Biochemist: The target is an archaeal DUF3860 domain-containing protein: MGRRWNEERRRNHQQAEWIVAWLRDNGPASIRQIVTALNGAGREVKAHIIQRALLKSPFVAKAGETNLDGEIHSLWVFSAD

The starting binder is an antibody Fv: VH: QVQLVQSGAEVKKPGASVKVSCKASGYTFTIYYINWMRQAPGQGLEWMGWIYPTNGDTKYADKFQGRVTFTLDTSISTAYMELSRLRSDDTAVYYCARLIVDEGNTFYWGQGTLVTVSS VL: DVVMTQSPLSLPVTLGQPASISCRSSQSVTDDDGDTYLHWYLQKPGQSPQLLIYKGSNRASGVPDRFSGSGSGTDFTLKISRVEAEDVGVYYCMQSWNLTATFGQGTKLEIK

Predicted structure:
């Protein structure tokens, strides 16, 4: 229980760091765009993990919506505040 | 404390270009969007676009696309706005502003730079 | 582009009386968390704009509680419960959806 939970927590922190750093470096994006970019860089992270990381992080915020192939997606942006 | 200090007033002739500077201090320059606005005398505010210093990405308002260019010198924490092919109706106070995401994308404003375009 | 329409454009008010300014957006500027990307600025003569209200109803630091913002959907209101001489200036609503910005035309508040 404790060892598996600690490994999962450490993995989640690393994935959150990848996601926040990507937004800081690349500007505003939807989760779909983040998934595509991270997977293309060999850092595969599923969309629901990205959503959870974005909702928890104090370094990101929603800024609006974008239309991707007829679907509305939230637009996320890095915030250093 | 956050400060945005802009360059001084300029007088230009139609057809010329102007480059306004905006020097930032009191925060980490590279990770905050810099927006540009203008206000013609006695008129309302117009948004011109933004630049993101981390990667140099820009977004320009449609009205200014093709005439405005945002650039940076990150070594001195300075953003620049250049407007080309000036017309008399480009006479305005030009503002830089730091984006404040936590307030829902509000602005912290510089003091403004009057640009006068006259023949 | 989101168009912001502000009324009235001129607002003469007697000291101590209430004032109300309206702003309408051409589309919703509310995210799925219910946050509204609609803000109010005051520009006093000769000064840069200063933030009064952010996200529809939140007062910025140092703003007196006689200023309040409200609204939903596409209709928003700034109210001043008792106008003081220092409130003179031009009031702008601004939307900030998708990291763009559009301002209303401005409302010039004057003491009559």
């Amino acid at each position: 229980m404790g060892r598996r939970w600690n490994e999962e927590r450490r993995r989640n922190h690393q994935q959150a760091e990848w996601i926040v750093a990507w937004l800081r470096d690349n500007g505003p994006a939807s989760i779909r765009q983040i998934v595509t970019a991270l997977n293309g860089a060999g850092r595969e992270v599923k969309a629901h993990i990205i959503q959870r990381a974005l909702l928890k992080s104090p370094f990101v915020a929603k800024a609006g919506e974008t239309n991707l192939d007829g679907e509305i997606h939230s637009l996320w942006v890095f915030s250093a505040d | 404390q956050v400060q945005l200090v802009q360059s001084g007033a300029e007088v230009k002739k139609p057809g010329a270009s102007v480059k306004v500077s905006c020097k930032a201090s009191g925060y980490t320059f590279t990770i905050y969007y810099i927006n540009w606005m203008r206000q013609a005398p006695g008129q309302g505010l117009e948004w011109m676009g933004w630049i993101y210093p981390t990667n140099g990405d820009t977004k320009y308002a449609d009205k200014f696309q093709g005439r405005v260019t945002f650039t940076l010198d990150t070594s001195i924490s300075t953003a620049y706005m250049e407007l080309s092919r000036l017309r008399s109706d480009d006479t305005a106070v030009y503002y830089c502003a730091r984006l404040i995401v936590d307030e829902g994308n509000t602005f912290y404003w510089g003091q403004g730079t009057l640009v006068t375009v006259s023949s | 582009d989101v168009v912001m329409t502000q009324s009235p454009l001129s607002l003469p008010v007697t000291l101590g009386q209430p004032a109300s300014i309206s702003c309408r957006s051409s589309q919703s500027v509310t995210d799925d968390d219910g946050d509204t990307y609609l803000h109010w600025y005051l520009q006093k003569p000769g000064q840069s704009p200063q933030l009064l209200i952010y996200k529809g109803s939140n007062r910025a630091s140092g703003v007196p509680d006689r200023f309040s913002g409200s609204g939903s959907g596409t209709d928003f209101t700034l109210k001043i419960s008792r106008v003081e001489a220092e409130d003179v200036g031009v009031y702008y609503c601004m939307q900030s959806w998708n990291l763009t910005a559009t301002f209303g035309q401005g409302t010039k508040l004057e003491i009559k």

Where do they meet?

Structural biologist: Along the target's helix end and loop at Arg24 to Pro28, its strand around Lys62 to Glu65, and its final stretch, Leu75 to Asp81. Binder residues carry HC or LC for heavy or light chain, each numbered sequentially; unprefixed residues are the target's. Every structure and binding effect we discuss is computed, not measured.

Biochemist: What does HC N55Q do?

Structural biologist: HC Asn55, in CDR-H2, hydrogen-bonds to the backbone of Asp25. Predicted affinity falls with glutamine. The mutant cannot be placed reliably, but the longer side chain may overshoot that bond.

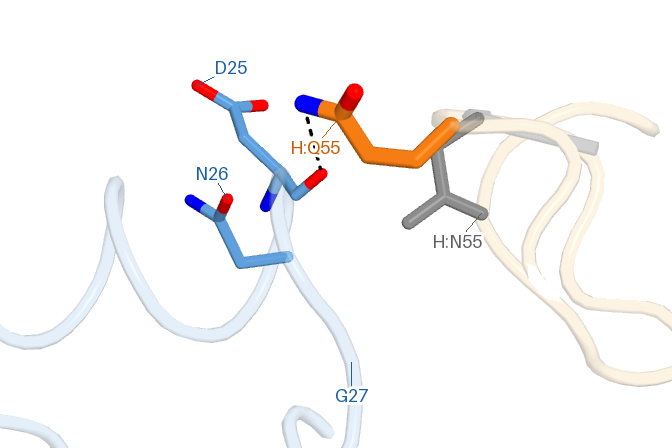
HC N55Q near Asp25, Asn26 and Gly27, with the old side chain gray, the new orange and target residues blue. Each close-up shows one of several predicted models, with close polar atoms joined by dashes; only those that persist from model to model count as bonds in the text.

Biochemist: And LC N98I?

Structural biologist: LC Asn98, in CDR-L3, pairs backbone to backbone with Ala63, bonds to the Glu65 backbone and rests against Gly64 and Leu75. Computed binding hardly moves, so asparagine stays. Isoleucine keeps the Ala63 bond and packs against Gly64, Glu65 and Leu75, perhaps offsetting the lost Glu65 bond.

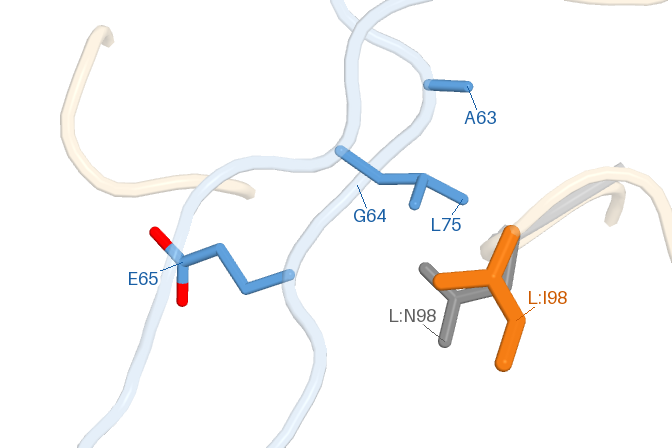
LC N98I beside Ala63, Gly64, Glu65 and Leu75.

Biochemist: What about an acid there, LC N98D?

Structural biologist: Replacing that same strand contact, it comes out far behind in the prediction. No dependable structure emerges, so repulsion from Glu65 is only a guess.

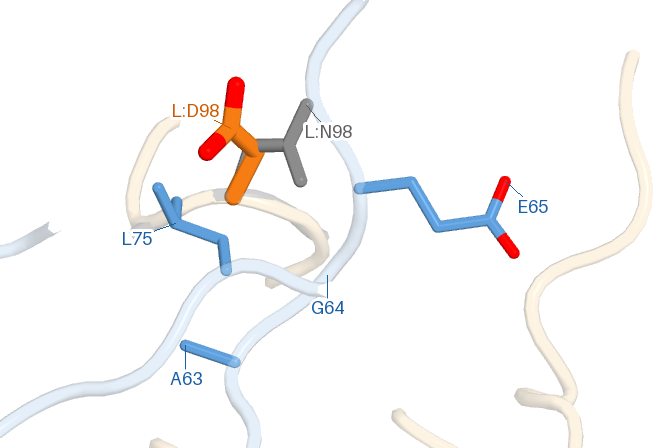
LC N98D overlaid on the earlier pose, with Ala63 to Glu65 and Leu75.

Biochemist: How does HC N55R fare?

Structural biologist: It replaces the asparagine bonded to Asp25's backbone and is predicted to impair binding. Its placement is uncertain; taken with glutamine, it suggests that long side chains fit poorly here.

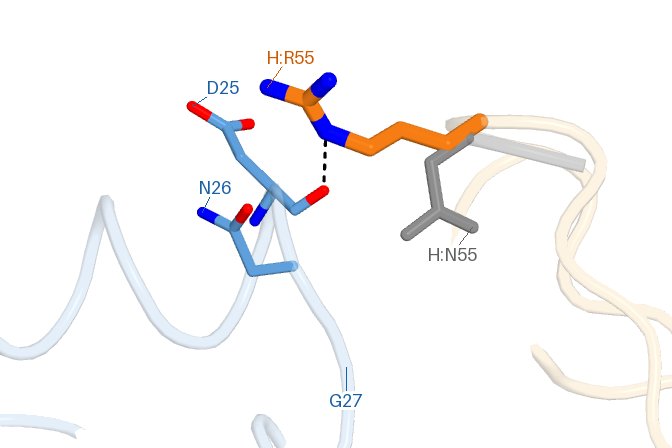
HC N55R near Asp25, Asn26 and Gly27.

Biochemist: And HC Y33E, in CDR-H1?

Structural biologist: HC Tyr33 lies against Pro28 and Val77. Computed binding goes down sharply. The geometry is unresolved, but a carboxylate is probably a poor substitute for a ring covering nonpolar side chains.

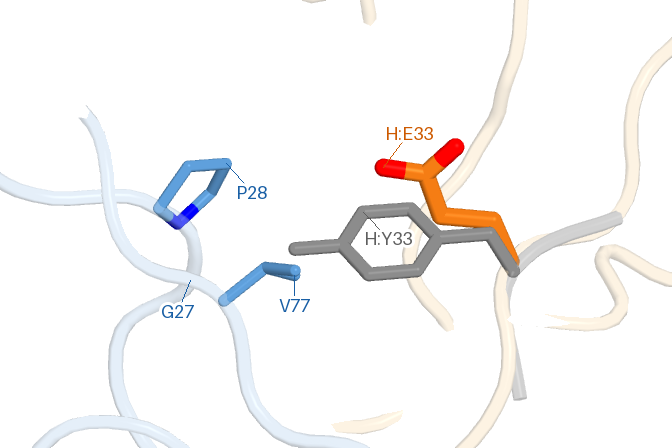
HC Y33E overlaid on the earlier pose, with Gly27, Pro28 and Val77.

Biochemist: What happens with HC I31D?

Structural biologist: HC Ile31, in the same loop, touches Arg24, Phe78 and Ala80. Predicted affinity rises, making this mutant the incumbent, the design that further mutations build on. Aspartate keeps Phe78 and Ala80 but stops packing against Arg24. Attraction to that arginine may help, though no salt bridge appears in this model.

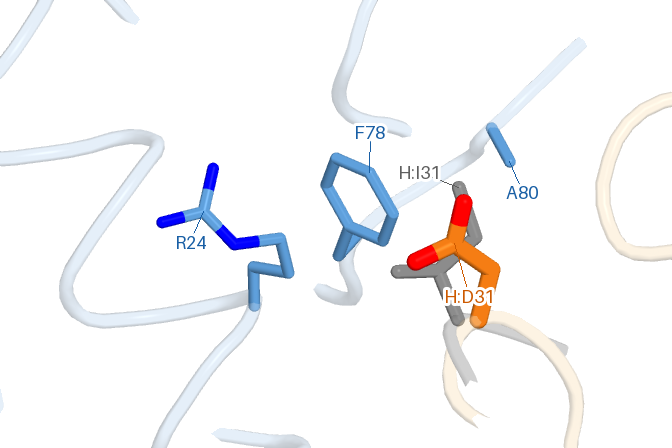
HC I31D beside Arg24, Phe78 and Ala80.

Biochemist: And HC V101T, in CDR-H3?

Structural biologist: HC Val101 sits against Val77 and Ser79. Predicted affinity is about level, and valine stays. Threonine keeps Val77 and hydrogen-bonds to Ser79, while HC Asp102 loses its own Ser79 bond, plausibly an even trade.

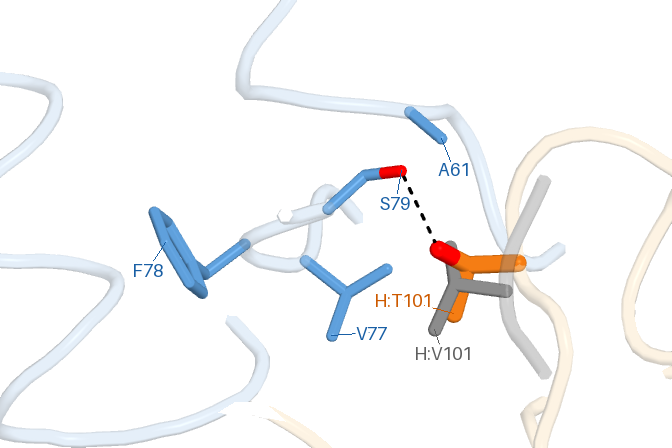
HC V101T among Ala61, Val77, Phe78 and Ser79.

Biochemist: Further along that loop, HC N105D?

Structural biologist: HC Asn105 only grazes Ala63, yet the mutant is expected to be a much weaker binder. No trustworthy structure shows why. An acid might sit badly near the strand's backbone carbonyls.

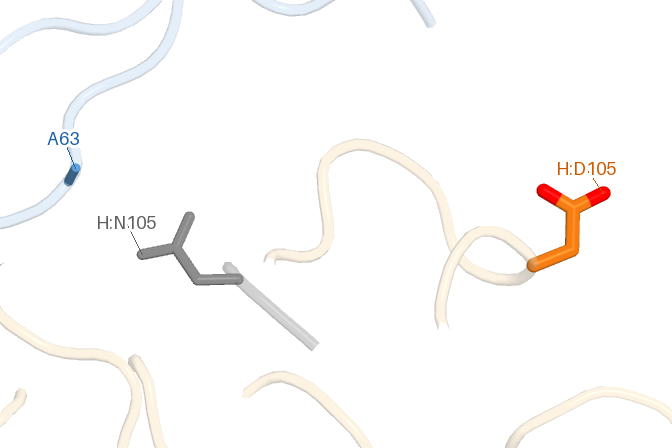
HC N105D overlaid on the earlier pose, with Ala63.

Biochemist: What does LC N98D do on the present incumbent?

Structural biologist: The asparagine still contacts Ala63 to Glu65 and Leu75. This time computed binding is essentially unchanged, and the mutation is not kept. Aspartate merely brushes Glu65 and Leu75, while HC Asn105 gains a bond to Ala63's backbone and CDR-H3 loses contacts with Ser79. That rearrangement may compensate, though why the two backgrounds differ is unclear.

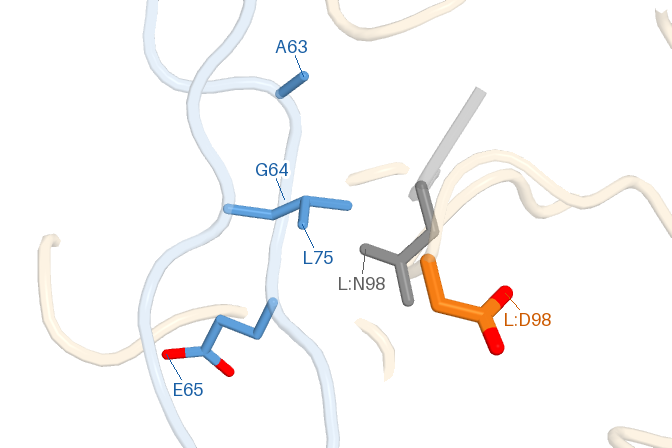
LC N98D beside Ala63, Gly64, Glu65 and Leu75.

Biochemist: How about HC D31Y + LC Y37W + LC S96Y?

Structural biologist: HC Asp31 touches Phe78 and Ala80. LC Tyr37 bonds to Lys62's backbone and lies against Lys62 and Ala63, while LC Ser96 skims Ala63. Predicted affinity falls steeply. There is no reliable arrangement to inspect; three larger side chains may crowd the interface, but none can be singled out.

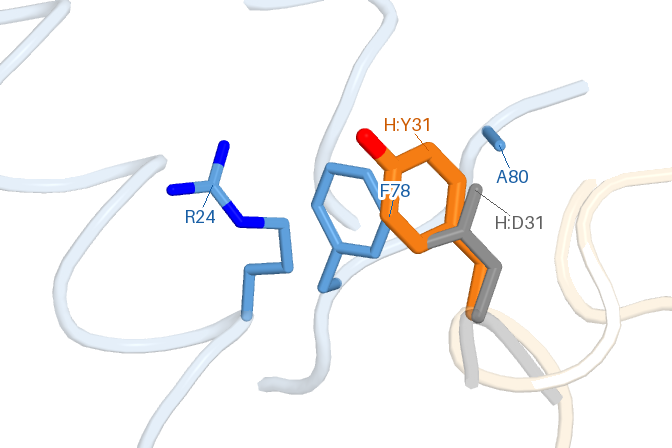
HC D31Y near Arg24, Phe78 and Ala80.

Biochemist: And LC D32S, in CDR-L1?

Structural biologist: LC Asp32 forms a salt bridge with Lys62. Serine is predicted to improve binding and joins the incumbent. It hydrogen-bonds to Glu65 through backbone and side chain, while LC Asp31 takes over the Lys62 bridge. A neutral hydroxyl probably suits Glu65 better than another acid.

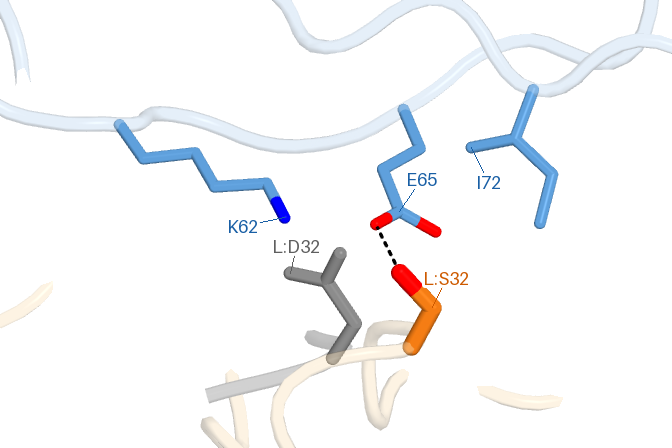
LC D32S with Lys62, Glu65 and Ile72.

Biochemist: Next door, LC D31R?

Structural biologist: LC Asp31 now bridges to Lys62 and also lies against Glu65, despite their like charges. The mutant comes out far behind in the prediction. Its position is uncertain, but arginine presumably turns attraction to Lys62 into repulsion.

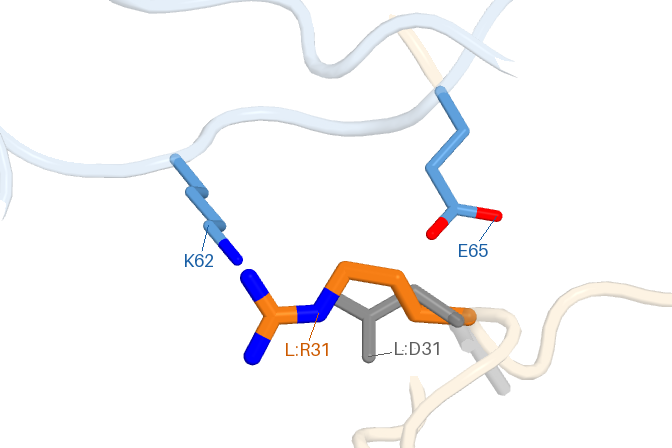
LC D31R near Lys62 and Glu65.

Biochemist: What of HC T54R + LC D35N + LC W97L?

Structural biologist: HC Thr54 lightly touches Arg24 and Asp25, LC Asp35 has no lasting contact, and LC Trp97 covers Gly64 and Glu65, bonding to the latter's backbone. Computed binding goes up, and all three carry forward. HC Arg54 packs against Arg24 and Asp25, forming a salt bridge with Asp25 despite the neighboring positive charge. LC Asn35 grazes Lys62, and LC Leu97 retains Gly64. The bridge may contribute, but no mutant isolates it.

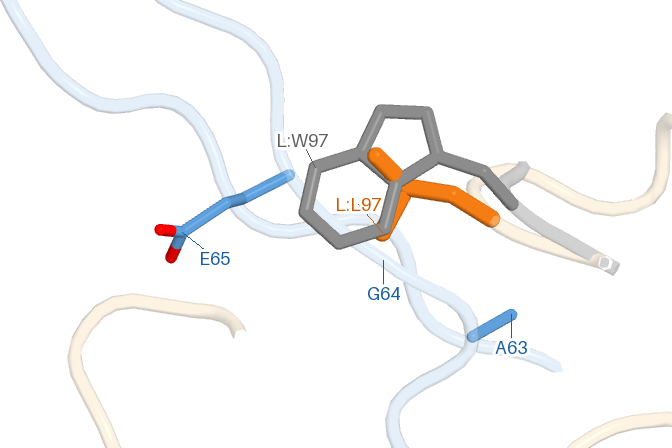
LC W97L beside Ala63, Gly64 and Glu65.

Biochemist: And HC R54N + LC S32D + LC N98D?

Structural biologist: The outgoing residues supply the Asp25 bridge, hydrogen bonds to Glu65 and the Ala63 backbone pairing. This is expected to be a far weaker binder. HC Asn54 bonds to Arg24's backbone instead, LC Asp32 puts negative charge beside Glu65, and LC Asp98 scarcely reaches the target. The losses may add up, though their shares are unknown.

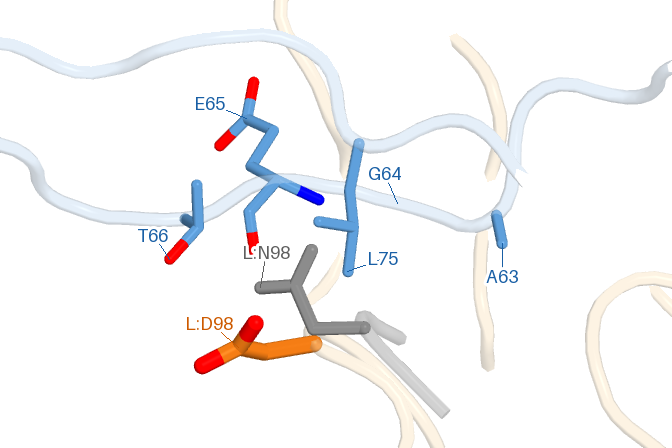
LC N98D with Ala63 to Thr66 and Leu75.

Biochemist: What does HC V101Y do?

Structural biologist: The valine now nestles against Ala61, Val77 and Ser79. Predicted affinity falls. Tyrosine reaches Asp81 but gives up Ala61, and HC Asp102 loses its Ser79 bond. Since threonine is tolerated, bulk seems the likelier problem than polarity.

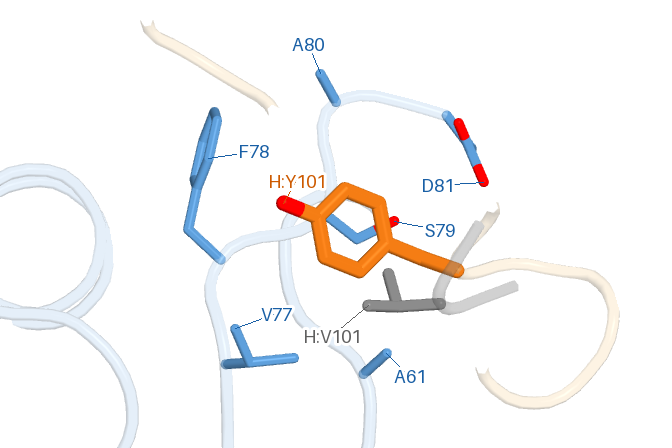
HC V101Y with Ala61 and Val77 to Asp81.

Biochemist: And LC Y37T?

Structural biologist: LC Tyr37, in CDR-L1, bonds to the backbones of Lys62 and Gly64 and packs against Ala63 and Gly64. The mutation is predicted to impair binding. Threonine makes no persistent contact, probably because it is too short to reach the strand.

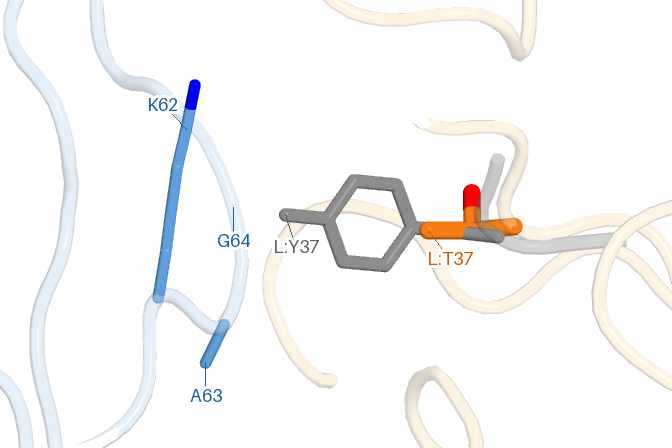
LC Y37T near Lys62, Ala63 and Gly64.

Biochemist: How does HC D31F fare?

Structural biologist: In this incumbent, HC Asp31 forms a salt bridge with Arg24 besides touching Phe78 and Ala80. Computed binding goes down a long way. Phenylalanine keeps the packing but loses the bridge, suggesting, as the comparison with isoleucine does, that charge is worth more here than hydrophobic bulk.

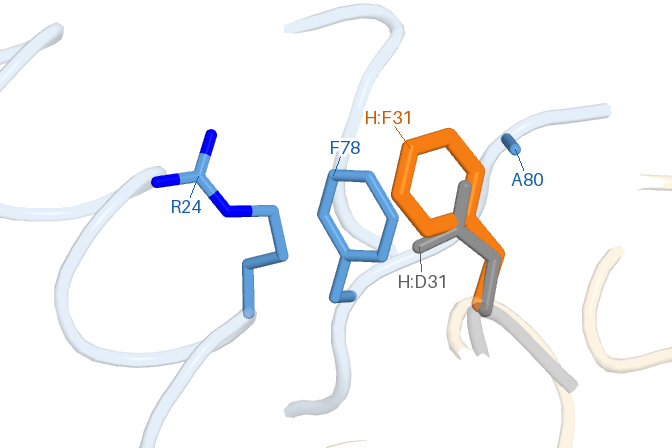
HC D31F beside Arg24, Phe78 and Ala80.

Biochemist: And HC W50K + HC V101N + LC Y37Q?

Structural biologist: HC Trp50 rests on Pro28, HC Val101 on Ala61, Val77 and Ser79, and LC Tyr37 along Lys62 to Gly64. Predicted affinity falls heavily. The complex cannot be modelled with confidence; swapping three packing residues for polar ones may strip away too much nonpolar contact, but their effects cannot be separated.

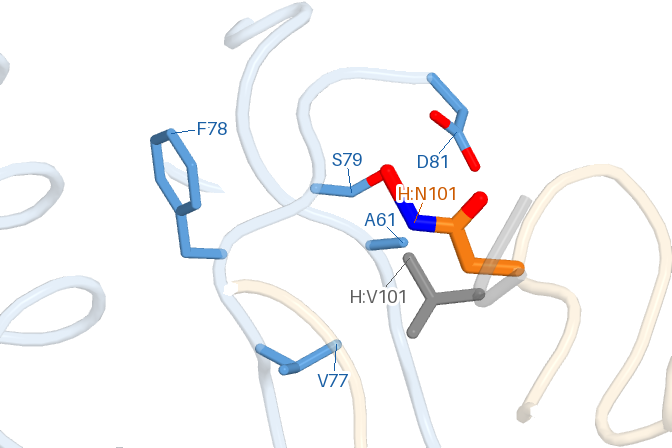
HC V101N with Ala61, Val77, Phe78, Ser79 and Asp81.

Biochemist: Which design is best overall?

Structural biologist: The one carrying HC I31D + HC T54R + LC D32S + LC D35N + LC W97L. It comes out far ahead of the start in the prediction, with a confidently modelled interface. Its sequence is: VH: QVQLVQSGAEVKKPGASVKVSCKASGYTFTDYYINWMRQAPGQGLEWMGWIYPRNGDTKYADKFQGRVTFTLDTSISTAYMELSRLRSDDTAVYYCARLIVDEGNTFYWGQGTLVTVSS VL: DVVMTQSPLSLPVTLGQPASISCRSSQSVTDSDGNTYLHWYLQKPGQSPQLLIYKGSNRASGVPDRFSGSGSGTDFTLKISRVEAEDVGVYYCMQSLNLTATFGQGTKLEIK

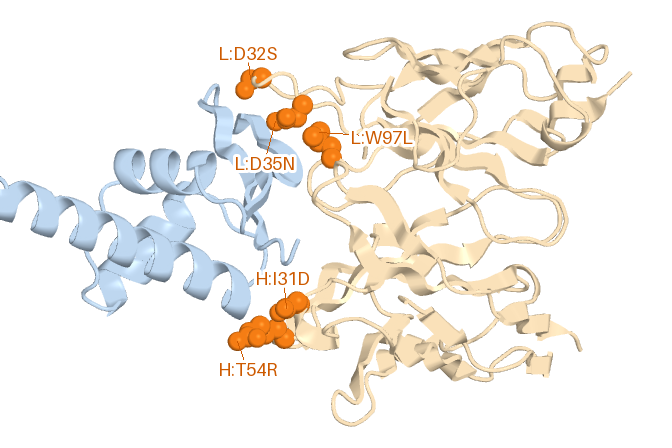
The final complex, with the target pale blue, the binder pale orange and side chains that differ from the start as orange spheres.

Biochemist: So what does this target want from a binder?

Structural biologist: The predictions favor charges matched locally: aspartate at HC 31 near Arg24, aspartate at LC 31 for Lys62, and a small neutral hydrogen-bonding residue at LC 32 for Glu65. Arginine at HC 54 pairs with Asp25, though it is favored only as part of a combination.

For the nonpolar patch of Pro28, Ala61 and Val77, they favor tyrosine at HC 33 and a compact, branched residue at HC 101. The target's exposed backbone is met by tyrosine at LC 37 and asparagines at HC 55 and HC 105. LC 98 pairs through its own backbone and accepts isoleucine as well as asparagine.

They disfavor acids at HC 33 and HC 105, aromatic rings at HC 31 and HC 101, longer side chains at HC 55, a short one at LC 37 and charge reversal at LC 31. Aspartate at LC 98 is a risk whose predicted cost depends on the rest of the design.